# Changing an antibody Fv against ferrous iron transport protein A

The target is ferrous iron transport protein A from Eubacteriales: MNHIGMLSDLGEGQKAIVSAVDYPEESMRRRLQDLGLIKGTEVICIRKSPLGDPVAYQIRGAIIALRVEDSSCIRIMYSEEM

The starting Fv, with heavy (HC) and light (LC) chains each numbered sequentially: VH: QVQLVQSGAEVKKPGSSVKVSCKASGGIINNFLISWVRQAPGQGLEWMGWILPVLDDTNYAQKFQGRVIITADESSNTAYMELNSLKSEDTAVYYCAKIEIFSDSLFSNDFVLVFYIWGQGTMVTVSS VL: DIVLTQTPLSLPVSLGDQASISCRSSQSLVGSDGNTVLHWYLQKPGQSPKLLIYKVSNRLSGVPDRFSGSGSGTDFTLKISRVEAEDLGVYFCSQTLNITDFTFGAGTKLELK

Every structure and outcome here is computed, and none comes from a binding measurement.

## Round 1

What does HC L52Y/F111L do to the starting design? Predicted binding is greatly reduced. Originally, HC Leu52 lies against target Arg47 and Ile63, and HC Phe111 against target Gly13, Lys15 and Ile44. The variant cannot be placed reliably, so crowding by the larger tyrosine is only a guess.

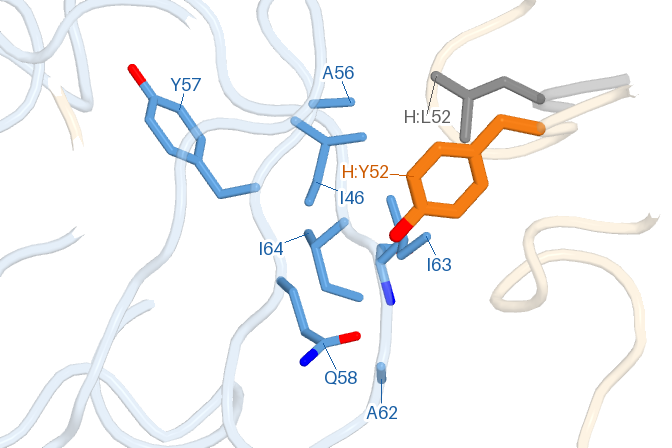
HC L52Y is overlaid on the earlier pose near target Ala56 and Ile63, with the old side chain gray, the new orange and the target blue. The close-ups each come from a single predicted structure, whose polar contacts are dashed; only those that persist from model to model count as bonds in the text.

## Round 2

How does HC N31F/L55S compare with the start? It is far inferior by the score, with no dependable pose. In CDR-H1, HC Asn31 touches target Ala62 and shares a backbone hydrogen bond with Ile63. In CDR-H2, HC Leu55 covers target Arg47, Pro54, Val55 and Ala56, a largely nonpolar patch that a small, polar serine may fill poorly.

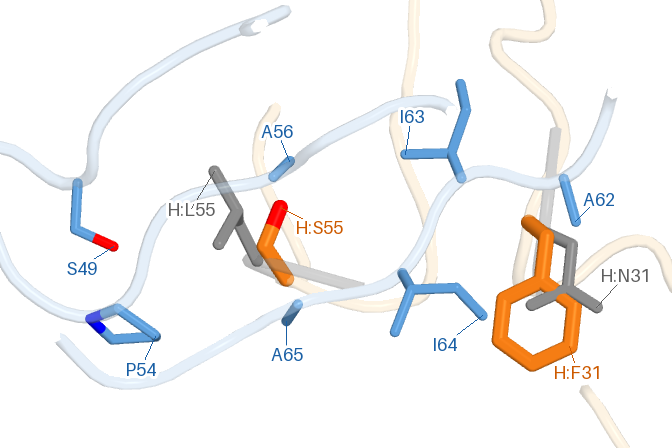
HC N31F/L55S is overlaid on the earlier pose beside target Pro54, Ala56, Ala62 and Ile63.

## Round 3

What follows from HC F107L/F111L in CDR-H3? Predicted binding is improved, making this the current lead. HC Phe107 has no lasting contact, whereas its replacement reaches target Tyr78. HC Leu111 keeps target Gly13 and trades Lys15 and Ile44 for Ile46. Elsewhere, HC Val54 gains target Ile64, and the HC Ile101 backbone hydrogen-bonds to target Gln58. Smaller hydrophobic side chains may let the loop settle better.

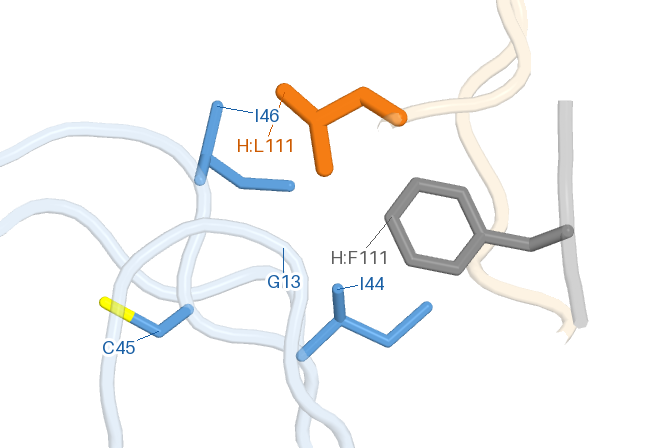
HC F111L appears by target Gly13, Ile44 and Ile46, with the old binder overlaid on the new pose.

## Round 4

How does HC S103W/S108Q fare? The calculation disfavors it. HC Ser103 hydrogen-bonds with target Gly13 and Lys15, while tryptophan instead rests against Lys15 and Ile44. HC Gln108 bonds to the target Ser79 backbone, where serine only grazes Gly13 and Gln14. The new contacts may not repay the lost hydrogen bonds.

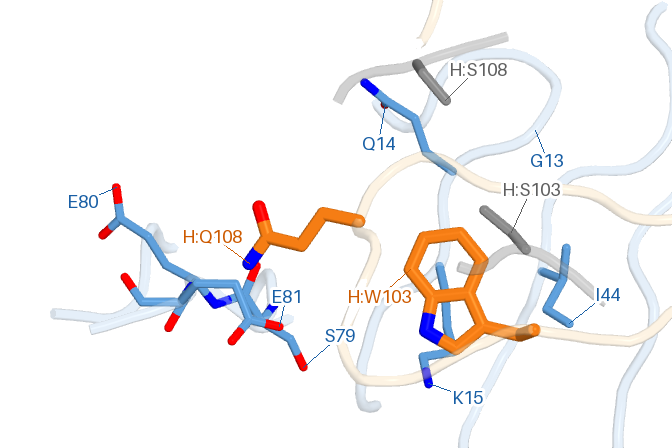
HC S103W/S108Q is shown with target Gly13, Lys15, Ile44 and Ser79.

## Round 5

What about HC N31V/F32Q in CDR-H1? The pair is predicted to be very damaging. In the current lead, HC Asn31 pairs with the target Ile63 backbone, and HC Phe32 brushes the same residue. A branched valine might disturb that pairing, but the variant's placement is too uncertain to tell.

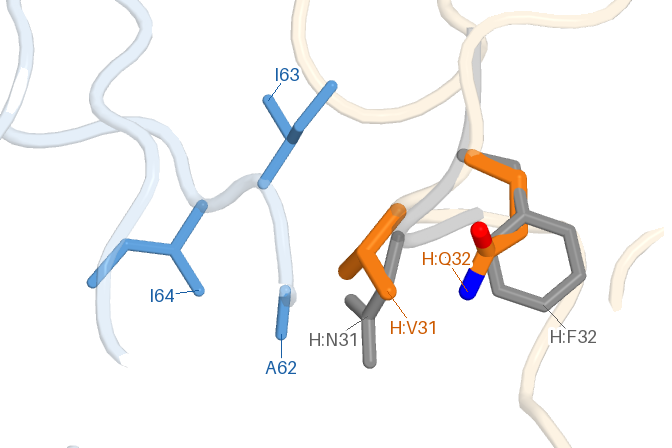
HC N31V/F32Q is overlaid on the earlier pose along target Ala62, Ile63 and Ile64.

## Round 6

What is the effect of HC F32Y/I101P? The variant is superior by the score and becomes the current lead. HC Tyr32 stays peripheral, skimming target Gly61 and Ile63. HC Pro101 keeps isoleucine's contact with target Ile46 and replaces the backbone hydrogen bond to Gln58 with packing. Proline restricts the backbone and may steady CDR-H3, though neither change is tested alone.

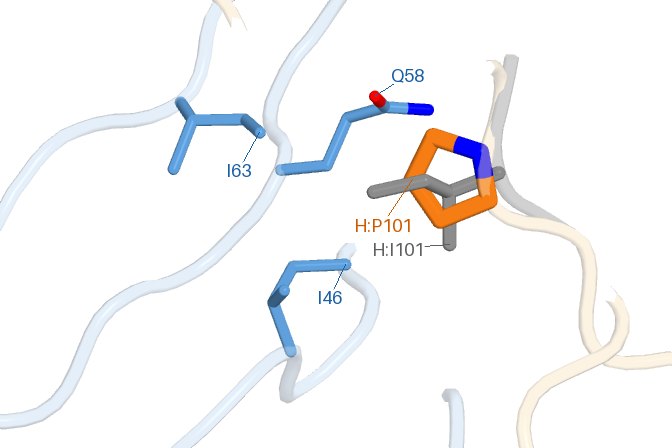
HC I101P is shown with target Ile46, Gln58 and Ile63.

## Round 7

Where does HC D104N/L106V take the design? The calculation strongly favors it, and both changes join the current lead. HC position 104 loses its faint touch on target Lys15. HC Leu106 sits against target Lys15, Tyr78 and Ser79, whereas valine only grazes Lys15 and Ser79.

The gains lie next door. HC Leu107 picks up target Ser79 and Glu81, and HC Ser108 pairs backbones with target Lys15, although HC Ser103 stops packing against that lysine. The benefit plausibly comes from a resettled loop.

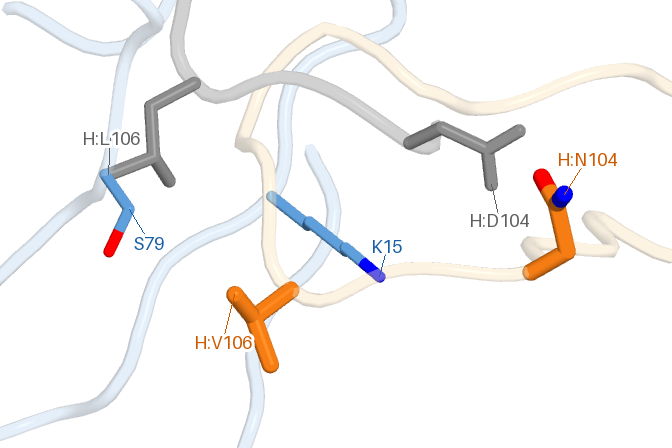
HC D104N/L106V appears near target Lys15 and Ser79, with the old binder overlaid on the new pose.

## Round 8

What happens with HC V54S/S105L? Predicted binding is sharply reduced, and no trustworthy pose emerges. HC Val54 nestles against target Ile63 and Ile64, hydrophobic partners that serine probably suits less well. The HC Ser105 backbone hydrogen-bonds to target Lys15, an arrangement a bulkier leucine might upset.

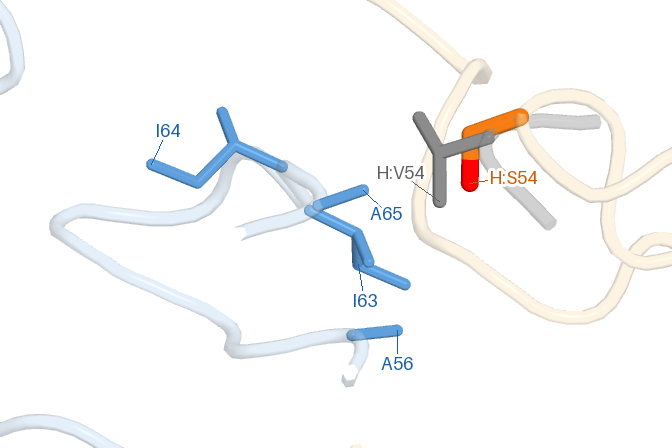
HC V54S is overlaid on the earlier pose beside target Ile63 and Ile64.

## Round 9

How is HC N31F/S103D judged? It is far inferior by the score, and its binding mode is unresolved. Phenylalanine may be too large where HC Asn31 meets target Ala62 and Ile63. Aspartate could in principle turn the HC Ser103 hydrogen bond with target Lys15 into a salt bridge, but nothing here shows that.

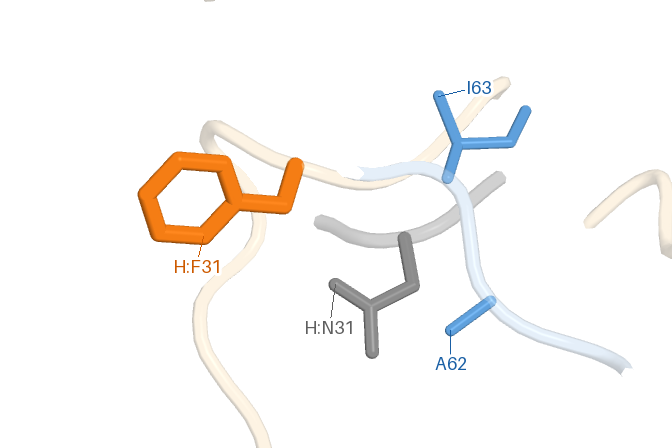
HC N31F is shown with target Ala62 and Ile63.

## Round 10

What comes of HC Y32P/S108T? It is heavily disfavored by the calculation and cannot be placed with confidence. HC Tyr32 makes only glancing contact, but HC Ser108 pairs backbones with target Lys15 and Ser79 and touches Tyr78. An extra methyl group could crowd that fit, or proline could distort CDR-H1.

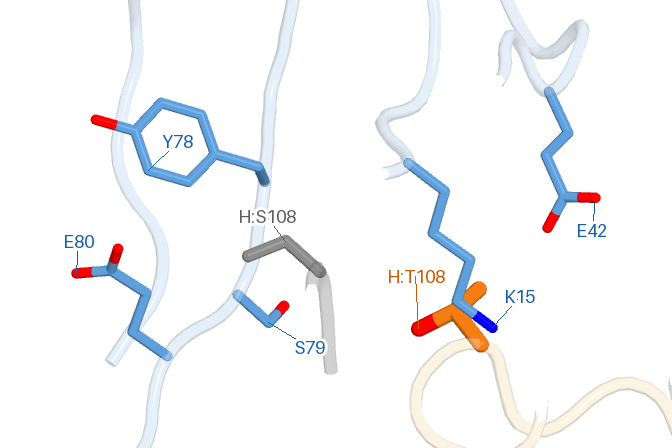
HC S108T is overlaid on the earlier pose among target Lys15, Tyr78 and Ser79.

## Round 11

And HC S103T/L111F? Predicted binding is much reduced. HC Thr103 keeps the hydrogen bond to target Lys15 and adds packing. HC Phe111 keeps target Gly13, Gln14 and Ile44 but exchanges Lys15 for Cys45 and Ile46. Despite gains elsewhere, HC Leu107 loses target Ser79, Glu80 and Glu81, suggesting that the added bulk shifts the loop away from that stretch.

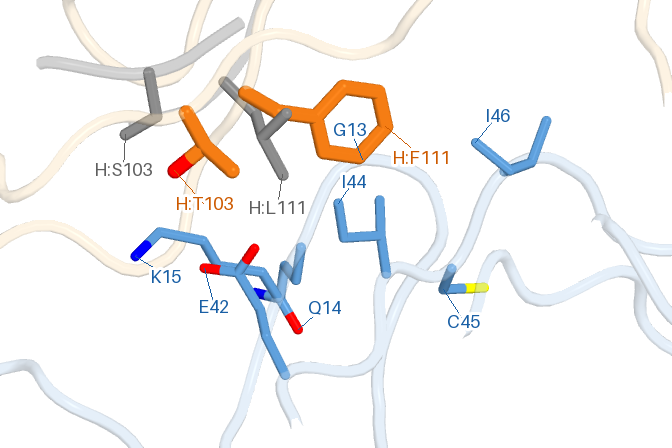
HC S103T/L111F is shown with target Gly13, Lys15, Ile44, Cys45 and Ile46.

## Round 12

What does HC L52Y/D110H bring? It is predicted to be severely damaging, leaving no reliable pose. HC Asp110 has no persistent target contact, while HC Leu52 fits against target Arg47 and Ile63. Both variants carrying HC Tyr52 fare badly, which casts suspicion on the ring without isolating it.

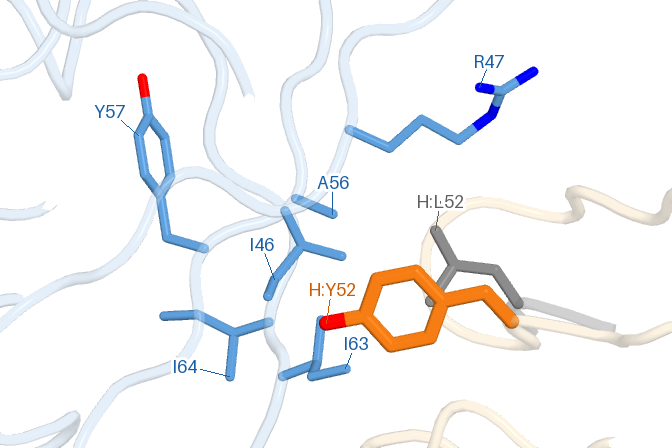
HC L52Y is overlaid on the earlier pose near target Arg47 and Ile63.

## Round 13

How does the design respond to HC N59R/L111K? The calculation strongly disfavors the pair, and the pose is uncertain. HC Asn59 lies at the fringe of target Arg47, and HC Leu111 covers target Gly13, Gln14, Lys15 and Ile44. Both changes put positive charge near positive target residues, so repulsion is a reasonable inference.

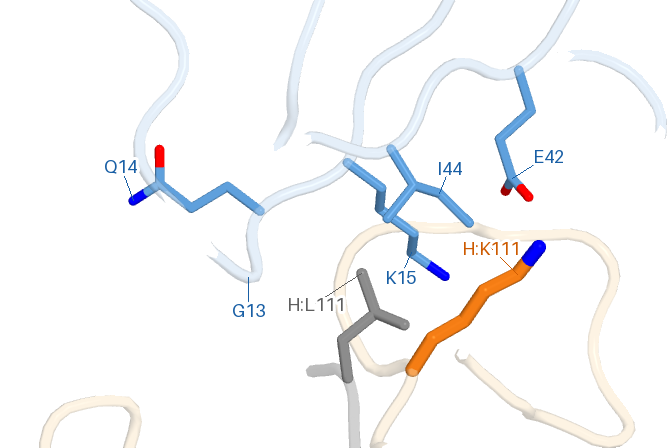
HC L111K is overlaid on the earlier pose by target Gly13, Lys15 and Ile44.

## Round 14

What results from HC L55I/L107Y? By the score, it is far inferior. HC Ile55 retains target Arg47, Pro54 and Ala56. HC Tyr107, however, gives up leucine's packing along target Ser79 to Glu81 and merely brushes Tyr78 and Glu80. HC Ser108 also loses its backbone pairing with target Lys15 and Ser79, so a displaced CDR-H3 seems the likelier cause.

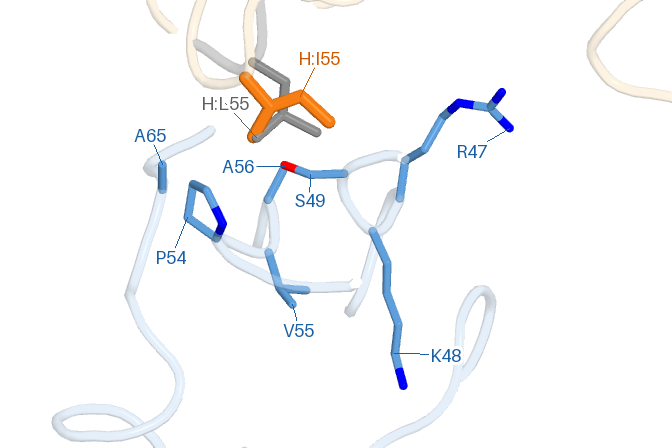
HC L55I is shown with target Arg47, Pro54 and Ala56.

## Round 15

What does HC V54I/L55I do in CDR-H2? Predicted binding is greatly reduced. HC Val54 normally meets target Ile63 and Ile64, and HC Leu55 meets target Arg47, Pro54 and Ala56. Both replacements remain hydrophobic, so shape may matter, but without a credible pose the contacts cannot explain the result.

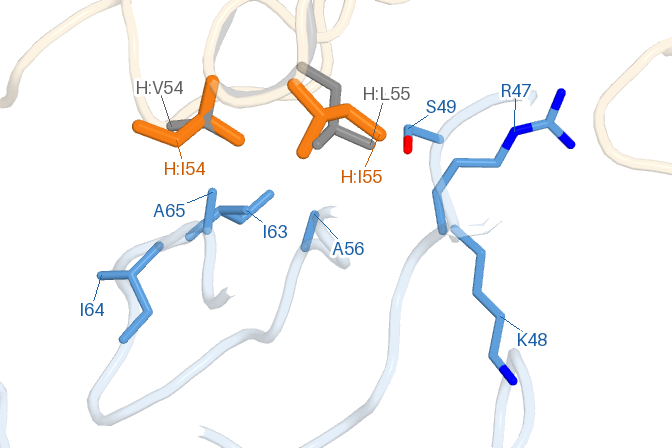
HC V54I/L55I is shown with target Arg47, Ala56, Ile63 and Ile64.

## What the target wants from a binder

The best design is the one from round 7, carrying HC F32Y/I101P/D104N/L106V/F107L/F111L. It is far superior to the start by the score, and its interface is confidently predicted.

Its sequence is: VH: QVQLVQSGAEVKKPGSSVKVSCKASGGIINNYLISWVRQAPGQGLEWMGWILPVLDDTNYAQKFQGRVIITADESSNTAYMELNSLKSEDTAVYYCAKIEPFSNSVLSNDLVLVFYIWGQGTMVTVSS VL: DIVLTQTPLSLPVSLGDQASISCRSSQSLVGSDGNTVLHWYLQKPGQSPKLLIYKVSNRLSGVPDRFSGSGSGTDFTLKISRVEAEDLGVYFCSQTLNITDFTFGAGTKLELK

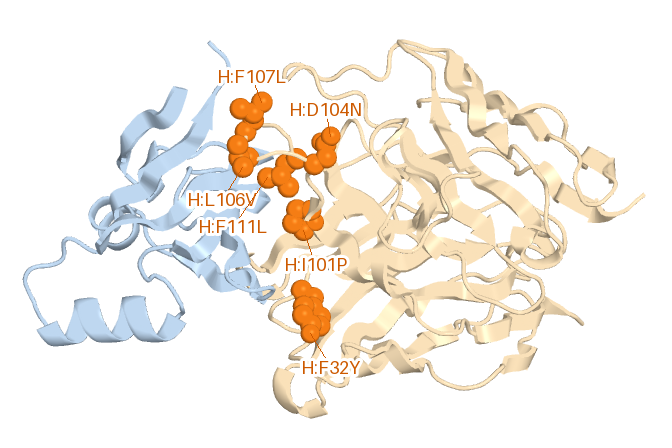
The final complex shows the target in pale blue and the binder in pale orange, with side chains that differ from the start as orange spheres.

Around target Arg47 and Ile63, the predictions favor keeping the original residues. HC Trp50, Leu52 and Leu55 and LC Ile99 surround the arginine, and HC Asp57 forms a salt bridge with it. HC Val54 supplies a compact hydrophobic contact, and HC Asn31 pairs with the target backbone.

In CDR-H3, they favor proline at HC 101 against target Ile44 and Gln58, small serines at HC 103, 105 and 108 for hydrogen bonds to target Lys15, and leucines at HC 107 and 111. HC Asn104 and Val106 accompany a closer fit along target Ser79 to Glu81.

They argue against aromatic rings at HC 31, 52, 107 and 111, larger residues in place of those serines, polar or reshaped side chains at HC 54 and 55, and positive charge near target Lys15 or Arg47. Because the changes all come in pairs, each single-position preference remains an inference.